# Reading a minibinder interface on a LytTR domain

The target is an HTH LytTR-type domain-containing protein from Bacillales. Its binding site combines strands, carrying Y62, F71, Y73, I78 and E129, with loops around H48, E67, E76 and N127.

Target sequence: MKANIKIIENLKEESCTFYIHKVTSFILDMVSTLENSSDNYLIVNSTHKSEQEKISCSTIIYLEYLERKIFVYTKENIFEIKSPLYKLQHELPDNFIRISKTIIINIHFLNKFSVKANGNLEALLSNGEKVIVSRKYVSSLKNQLKKHSK

Starting binder, 87 residues: MIDEKNGILTVRFTVNGKVYEASIDDVKSVLLKAHKRVLVELQKKGELTDEVFKRLNRIRRMILSGGSSLKEAAEELEKIIEEFFNQ

Predicted starting complex, target first:
């Protein structure tokens, strides 16, 4: 199978087309991977008790572990997941950065940060919330910000 | 508790003995902190039902909208505090 990449400037929506003789399990796996990688989703508990909901990771501002649950903060709603934070860290896209034992932020919603007197950072998120970056995580956050600033 | 003094909106909430208070610039930030504390305390008590969670979500949307909705959001948050923490 021959693969070609064509870069089109000002493309509004990215796509992939397979020109193939027949659909194989390999092609189906690639399609599944492509559909998941272009828009990552998280399955959360809905605000309705009997339902689960699929939310786009791009809408998530931050996640916080509180009282044996993870609360997922989006622009409109708070959702919850019963999962360890480390497991979600591995499943989330690389723009989600752990900043403490209890908090993962989406750096796309990070407006600014400032150094506090105790050496922690205070991060201002685009929704107006302030979160503390623990000293242990400051170097990791700064490195990831450089990686995504391009 | 929501108050206006000399045209300045002030807020003060007590959630399970912890006081959250602002008098000038950062009413939104204080409301978000109080909202989070209420969420945590209700979860601890086992009172974070789907109905209560929907109310808290609506309040958060009102806080994030800002402006005139901040007073209404504070009033709604105080109603939840009265229902579950002030006997």
């Amino acid at each position: 199978m021959k693969a070609n990449i064509k870069i089109i400037e000002n493309l509004k929506e990215e796509s992939c087309t397979f020109y193939i003789h027949k659909v194989t399990s390999f092609i189906l796996d690639m399609v599944s991977t492509l559909e998941n990688s272009s828009d990552n989703y998280l399955i959360v508990n809905s605000t309705h008790k009997s339902e689960q909901e699929k939310i786009s990771c791009s809408t998530i501002i931050y996640l916080e572990y509180l009282e044996r649950k993870i609360f997922v903060y989006t622009k409109e709603n708070i959702f919850e997941i019963k999962s360890p934070l480390y497991k979600l860290q591995h499943e989330l896209p690389d723009n989600f950065i752990r900043i403490s034992k209890t908090i993962i932020i989406n750096i796309h919603f990070l407006n600014k940060f400032s150094v506090k007197a105790n050496g922690n950072l205070e991060a201002l998120l685009s929704n107006g919330e302030k979160v503390i970056v623990s000293r242990k995580y400051v170097s990791s956050l700064k490195n990831q910000l450089k990686k995504h600033s391009k | 508790m929501i108050d206006e003094k000399n045209g300045i909106l002030t807020v003060r909430f007590t959630v399970n003995g912890k006081v959250y208070e602002a008098s000038i610039d950062d009413v939104k930030s204080v409301l978000l902190k109080a909202h989070k504390r209420v969420l945590v305390e209700l979860q601890k008590k086992g009172e974070l039902t789907d109905e209560v969670f929907k109310r808290l979500n609506r309040i958060r949307r009102m806080i994030l909208s800002g402006g005139s909705s901040l007073k209404e959001a504070a009033e709604e948050l105080e109603k939840i505090i009265e229902e579950f923490f002030n006997q």

All structures and binding effects here are computed rather than measured. Each trial makes substitutions in the best binder so far, the template, and is compared with it.

## Trial 1

Q: Binder L48, in a loop, rests on target F71, and F53, in helix 2, on target T47, I78, F79 and E80. Say we introduce L48I and F53W. Gain, loss, or no real change in predicted binding?

A: No real change, so the template stays. I48 shifts to target H48, while W53 touches T47, H48 and I78. Similar side chains apparently trade one set of contacts for another.

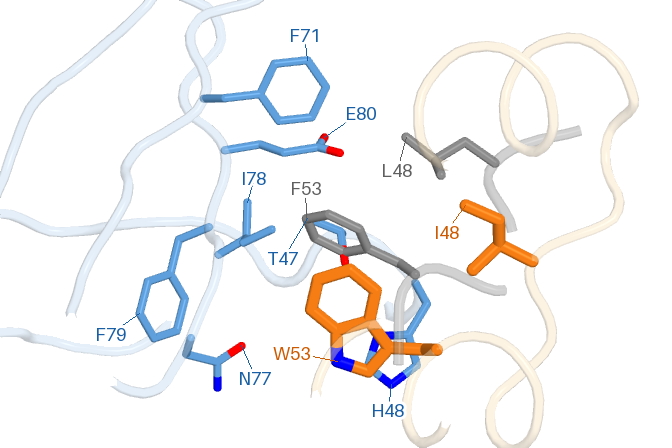
L48I and F53W near target T47, H48, F71 and I78, with old side chains gray, new ones orange and target residues blue. Throughout, dashed lines are the polar contacts of just the one model drawn; a bond that most other predictions lack is treated as absent in the text.

## Trial 2

Q: In binder helix 1, K28 grazes target N127, K36 bonds to target Y62 and E64, and V40 lies against target L66 and E67. Rate K28R, K36Y and V40K together: helps, hurts, or neutral?

A: Hurts badly, by prediction. No reliable pose emerges, and no single substitution can be blamed.

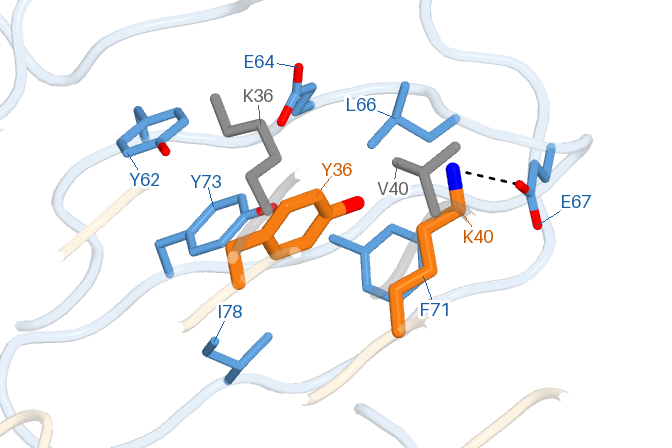
K36Y and V40K near target Y62, E64, L66 and E67.

## Trial 3

Q: Binder D50, in helix 2, touches target H48 and K49 and hydrogen-bonds to the K49 backbone. Does D50E leave predicted binding intact?

A: Yes, essentially untouched, and the template stays. E50 meets target T47 and K49 without that hydrogen bond, which therefore seems dispensable.

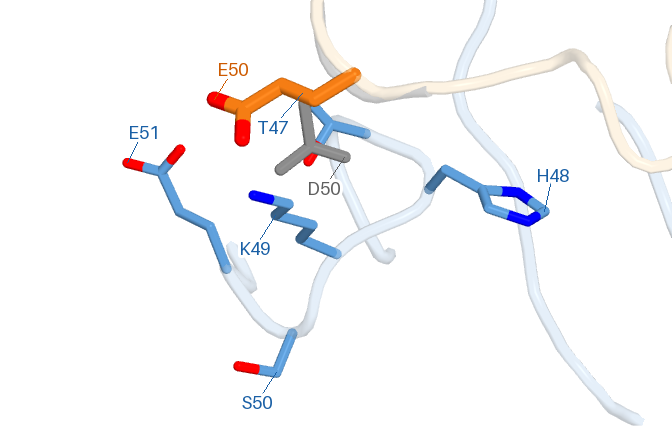
D50E beside target T47, H48 and K49.

## Trial 4

Q: Binder K36 bonds to target Y62 and E64. R60, in helix 2, touches target I78, hydrogen-bonds to the T74 backbone and forms a salt bridge with E129. Say we make K36Y and R60T. Gain, loss, or no real change?

A: A large predicted loss, with no trustworthy pose. Removing two positive charges that face acidic residues may be responsible, but their effects cannot be separated.

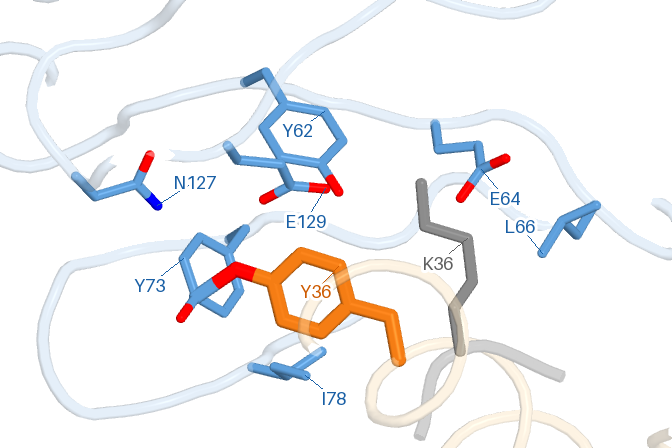
K36Y near target Y62, E64 and Y73.

## Trial 5

Q: Binder F53 sits against target T47, I78, F79 and E80. Rate F53K: helps, hurts, or neutral?

A: Hurts, in the model, and the pose becomes uncertain. Since tryptophan was tolerated, this patch probably prefers a broad ring to a flexible, charged chain.

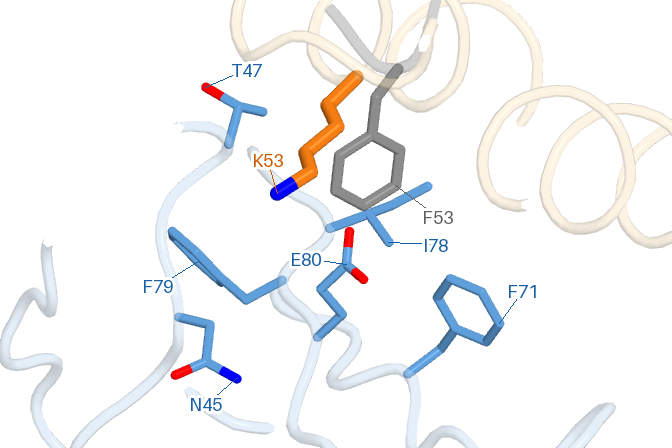
F53K near target T47, I78, F79 and E80.

## Trial 6

Q: One turn beyond F53, binder N57 touches target N77 and I78 and hydrogen-bonds to the I78 backbone. Do F53I and N57L leave predicted binding intact?

A: No, they impair it severely, leaving no dependable pose. An aromatic ring and a hydrogen-bonding amide vanish together, and either could matter.

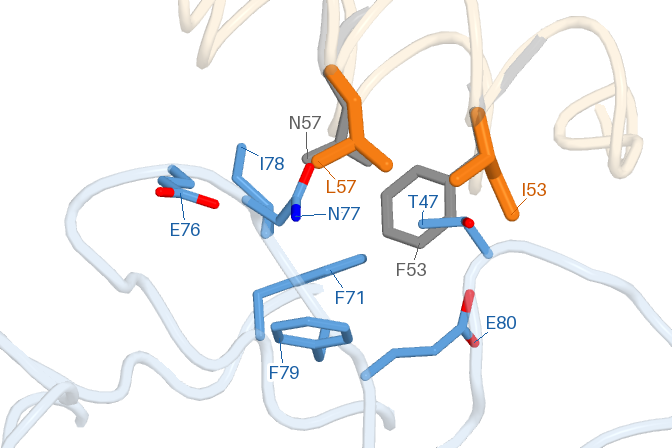
F53I and N57L, laid onto the template's pose, near target N77, I78 and F79.

## Trial 7

Q: Binder K28 brushes target N127, and D50 meets target H48 and K49. Say we introduce K28H and D50T. Gain, loss, or no real change?

A: A predicted loss, with the pose unresolved. Threonine's branched side chain may suit helix 2 poorly, though K28H could equally be the cause.

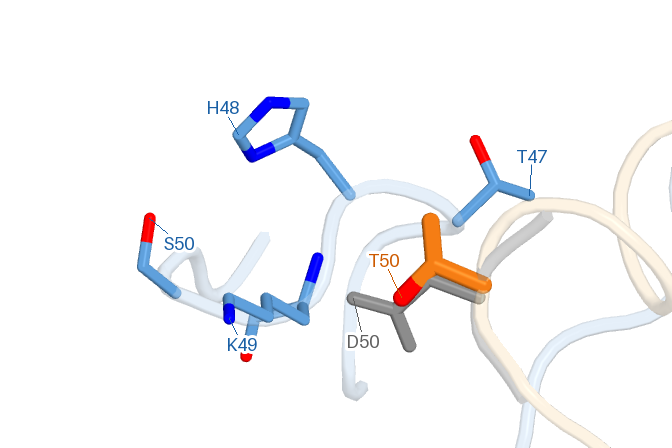
D50T, laid onto the template's pose, near target H48 and K49.

## Trial 8

Q: Binder L39, in helix 1, leans on target F71, while D50 lies by target H48 and K49. Rate L39Y with D50W: helps, hurts, or neutral?

A: Hurts greatly, by prediction. Two bulky rings might crowd the interface, but without a reliable pose that is conjecture.

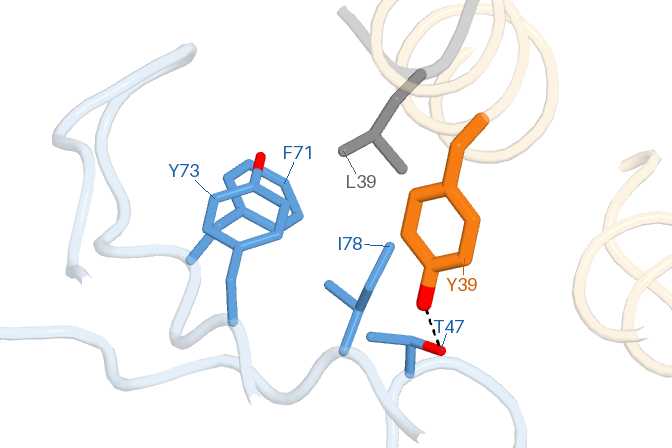
L39Y near target F71, Y73 and I78.

## Trial 9

Q: Binder D50 places a negative charge beside target H48 and K49. Does D50N leave predicted binding intact?

A: Yes, essentially untouched, so the template stays. N50 touches only target T47. With glutamate also tolerated, neither the charge nor the exact contacts appear essential.

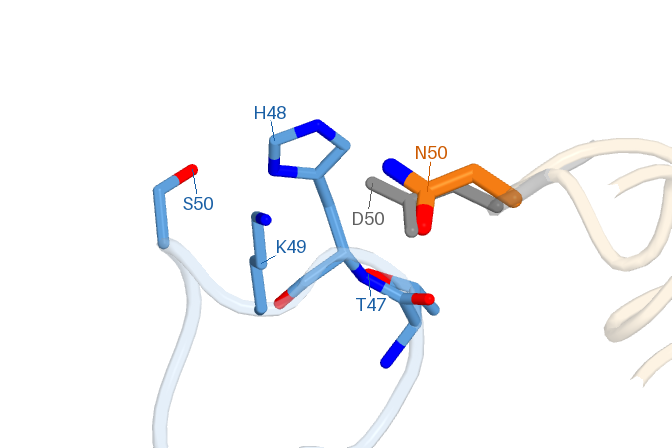
D50N beside target T47, H48 and K49.

## Trial 10

Q: Binder L64, in helix 2, rests on target N127. Say we make L64V. Gain, loss, or no real change?

A: A predicted gain, and this becomes the template. V64 still touches N127. Binder S29 and K33 gain hydrogen bonds to the target K130 backbone, while L39, V40 and Q43 lose contacts around target F71. The smaller residue may let the binder settle differently.

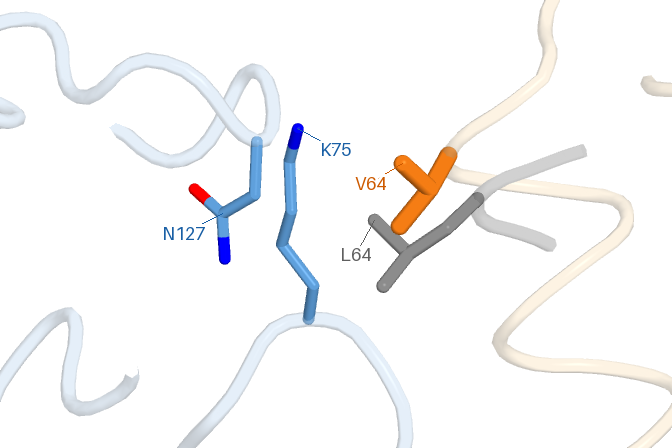
L64V near target K75 and N127.

## Trial 11

Q: Binder I2, in strand 1, has no steady target contact. L32, in helix 1, touches target N127 and E129, and V64 touches N127. Rate I2V, L32I and V64L: helps, hurts, or neutral?

A: Helps, in the model, and all three carry forward. I32 only skims E129, while L64 reaches both N127 and E129. Binder L39, V40 and F53 regain target F71, L66 and I78, respectively, as D26 and S29 release target K130. Leucine's return suggests that the best size at 64 depends on its neighbours.

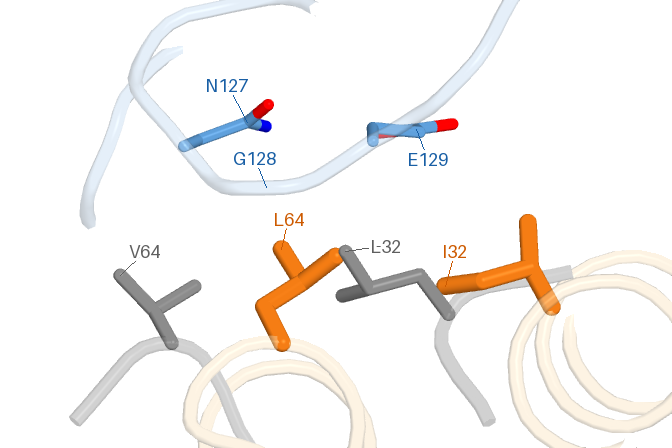
L32I and V64L near target N127, G128 and E129.

## Trial 12

Q: Binder K79, in helix 3, makes no lasting target contact. Does K79E leave predicted binding intact?

A: Yes, essentially untouched, and the template stays. Binder R61 picks up contact with target E76, but the reversed charge is probably too distant to matter.

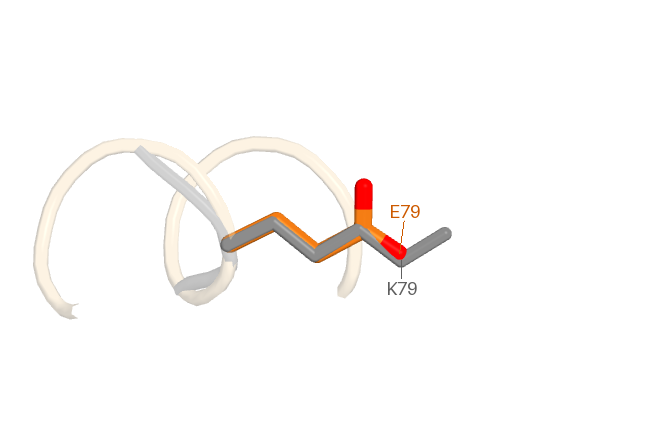
K79E, with no target residue close enough to draw.

## Trial 13

Q: Binder N57 now hydrogen-bonds to the backbone of target E76. Say we introduce N57S. Gain, loss, or no real change?

A: A predicted loss. S57 holds no steady contact, and binder V40 and F53 lose target L66 and I78. Serine is probably too short to reach the backbone.

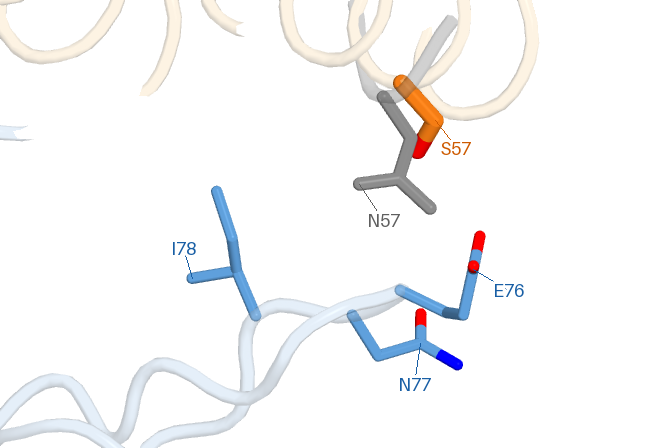
N57S near target E76, N77 and I78.

## Trial 14

Q: In binder helix 1, V27 has no steady target contact and H35 grazes target I78. Rate V27L with H35L: helps, hurts, or neutral?

A: Helps, by prediction, giving a new template. Neither leucine keeps contact with the target, though binder R61 gains a hydrogen bond to the target E76 backbone. Leucine favors helices, so the benefit may arise within the binder.

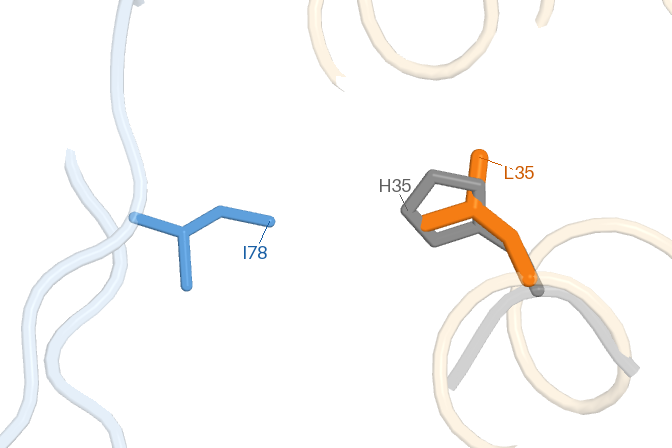
H35L near target I78.

## Trial 15

Q: Binder L64 now lies against target E129. Does L64E leave predicted binding intact?

A: No, it impairs binding. The glutamate touches target N127 instead. Binder K36 and R60 gain bonds to target E129 and N77, but R61 loses its salt bridge to target E76. An acid near E129 is plausibly less welcome than leucine or valine.

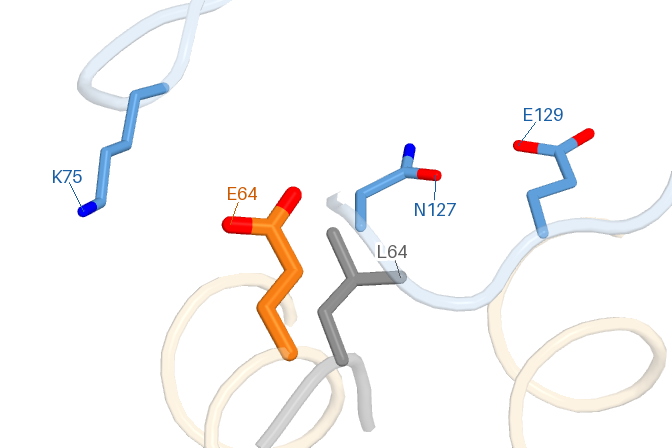
L64E near target K75, N127 and E129.

## Trial 16

Q: Binder I24, in a loop, has no steady target contact. K36 bonds to target Y62 and E64 and touches Y73. Say we make I24G and K36V. Gain, loss, or no real change?

A: A predicted gain, and both enter the template. V36 keeps only Y73, while binder S29 recovers its hydrogen bond to the target K130 backbone. Lysine's polar bonds appear expendable here. Compact valine may fit where tyrosine would not, but I24G could also deserve credit.

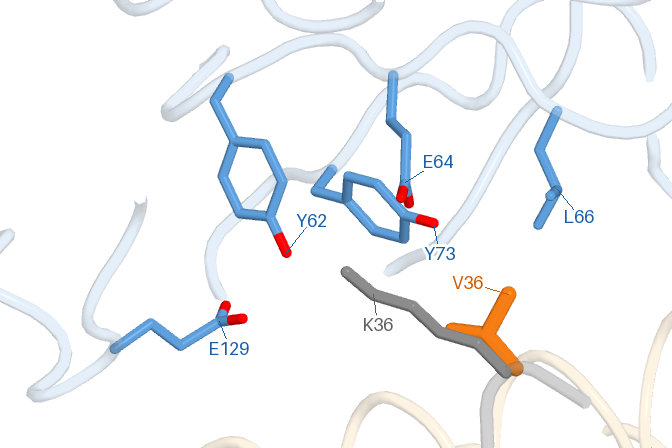
K36V near target Y62, E64 and Y73.

## Trial 17

Q: Binder V40 sits against target E67 and F71. Rate V40K: helps, hurts, or neutral?

A: Hurts, in the model. K40 keeps both contacts but brings its positive charge close to target K69, so repulsion is the likely cost.

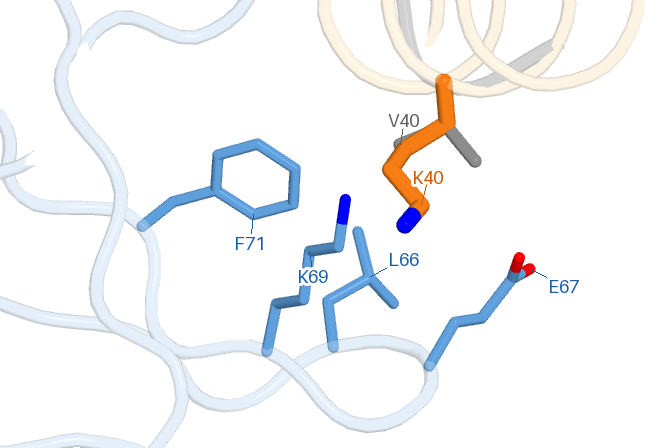
V40K near target E67, K69 and F71.

## What this target wants

The best design comes from trial 16 and carries I2V, I24G, V27L, L32I, H35L and K36V. It has a confidently modelled interface and is predicted to bind far better than the starting binder.

Final sequence: MVDEKNGILTVRFTVNGKVYEASGDDLKSVLIKALVRVLVELQKKGELTDEVFKRLNRIRRMILSGGSSLKEAAEELEKIIEEFFNQ

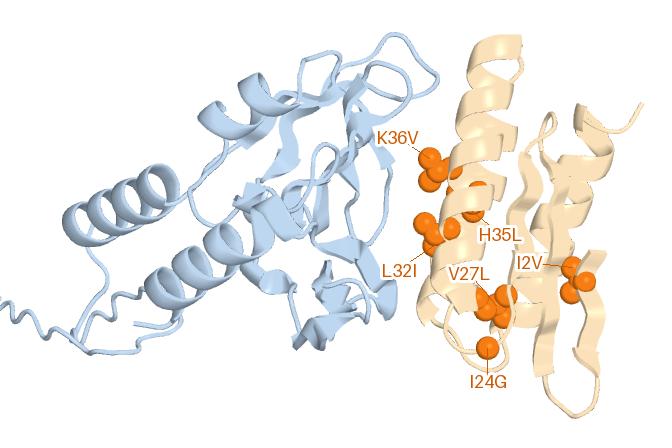
The final complex, with the target pale blue, the binder pale orange and side chains that differ from the start as orange spheres.

On binder helix 1, the predictions favor modest nonpolar side chains: V36 on target Y73, and L39 and V40 on target F71. Polar residues border them, with binder R37 and K44 pairing with target E67, and Q43 hydrogen-bonding to target K69 and E80.

On helix 2, they favor an aromatic ring at 53, asparagine at 57 to reach the target E76 backbone, and a nonpolar residue at 64 beside target N127. Binder R60 and R61, never varied alone, bond to target T74 and E76. Position 50 accepts aspartate, glutamate or asparagine.

The predictions argue against lysine at binder positions 40 or 53, serine at 57 and glutamate at 64. Tyrosine at 36 or 39 and tryptophan at 50 also warrant caution, although each appeared only alongside other substitutions.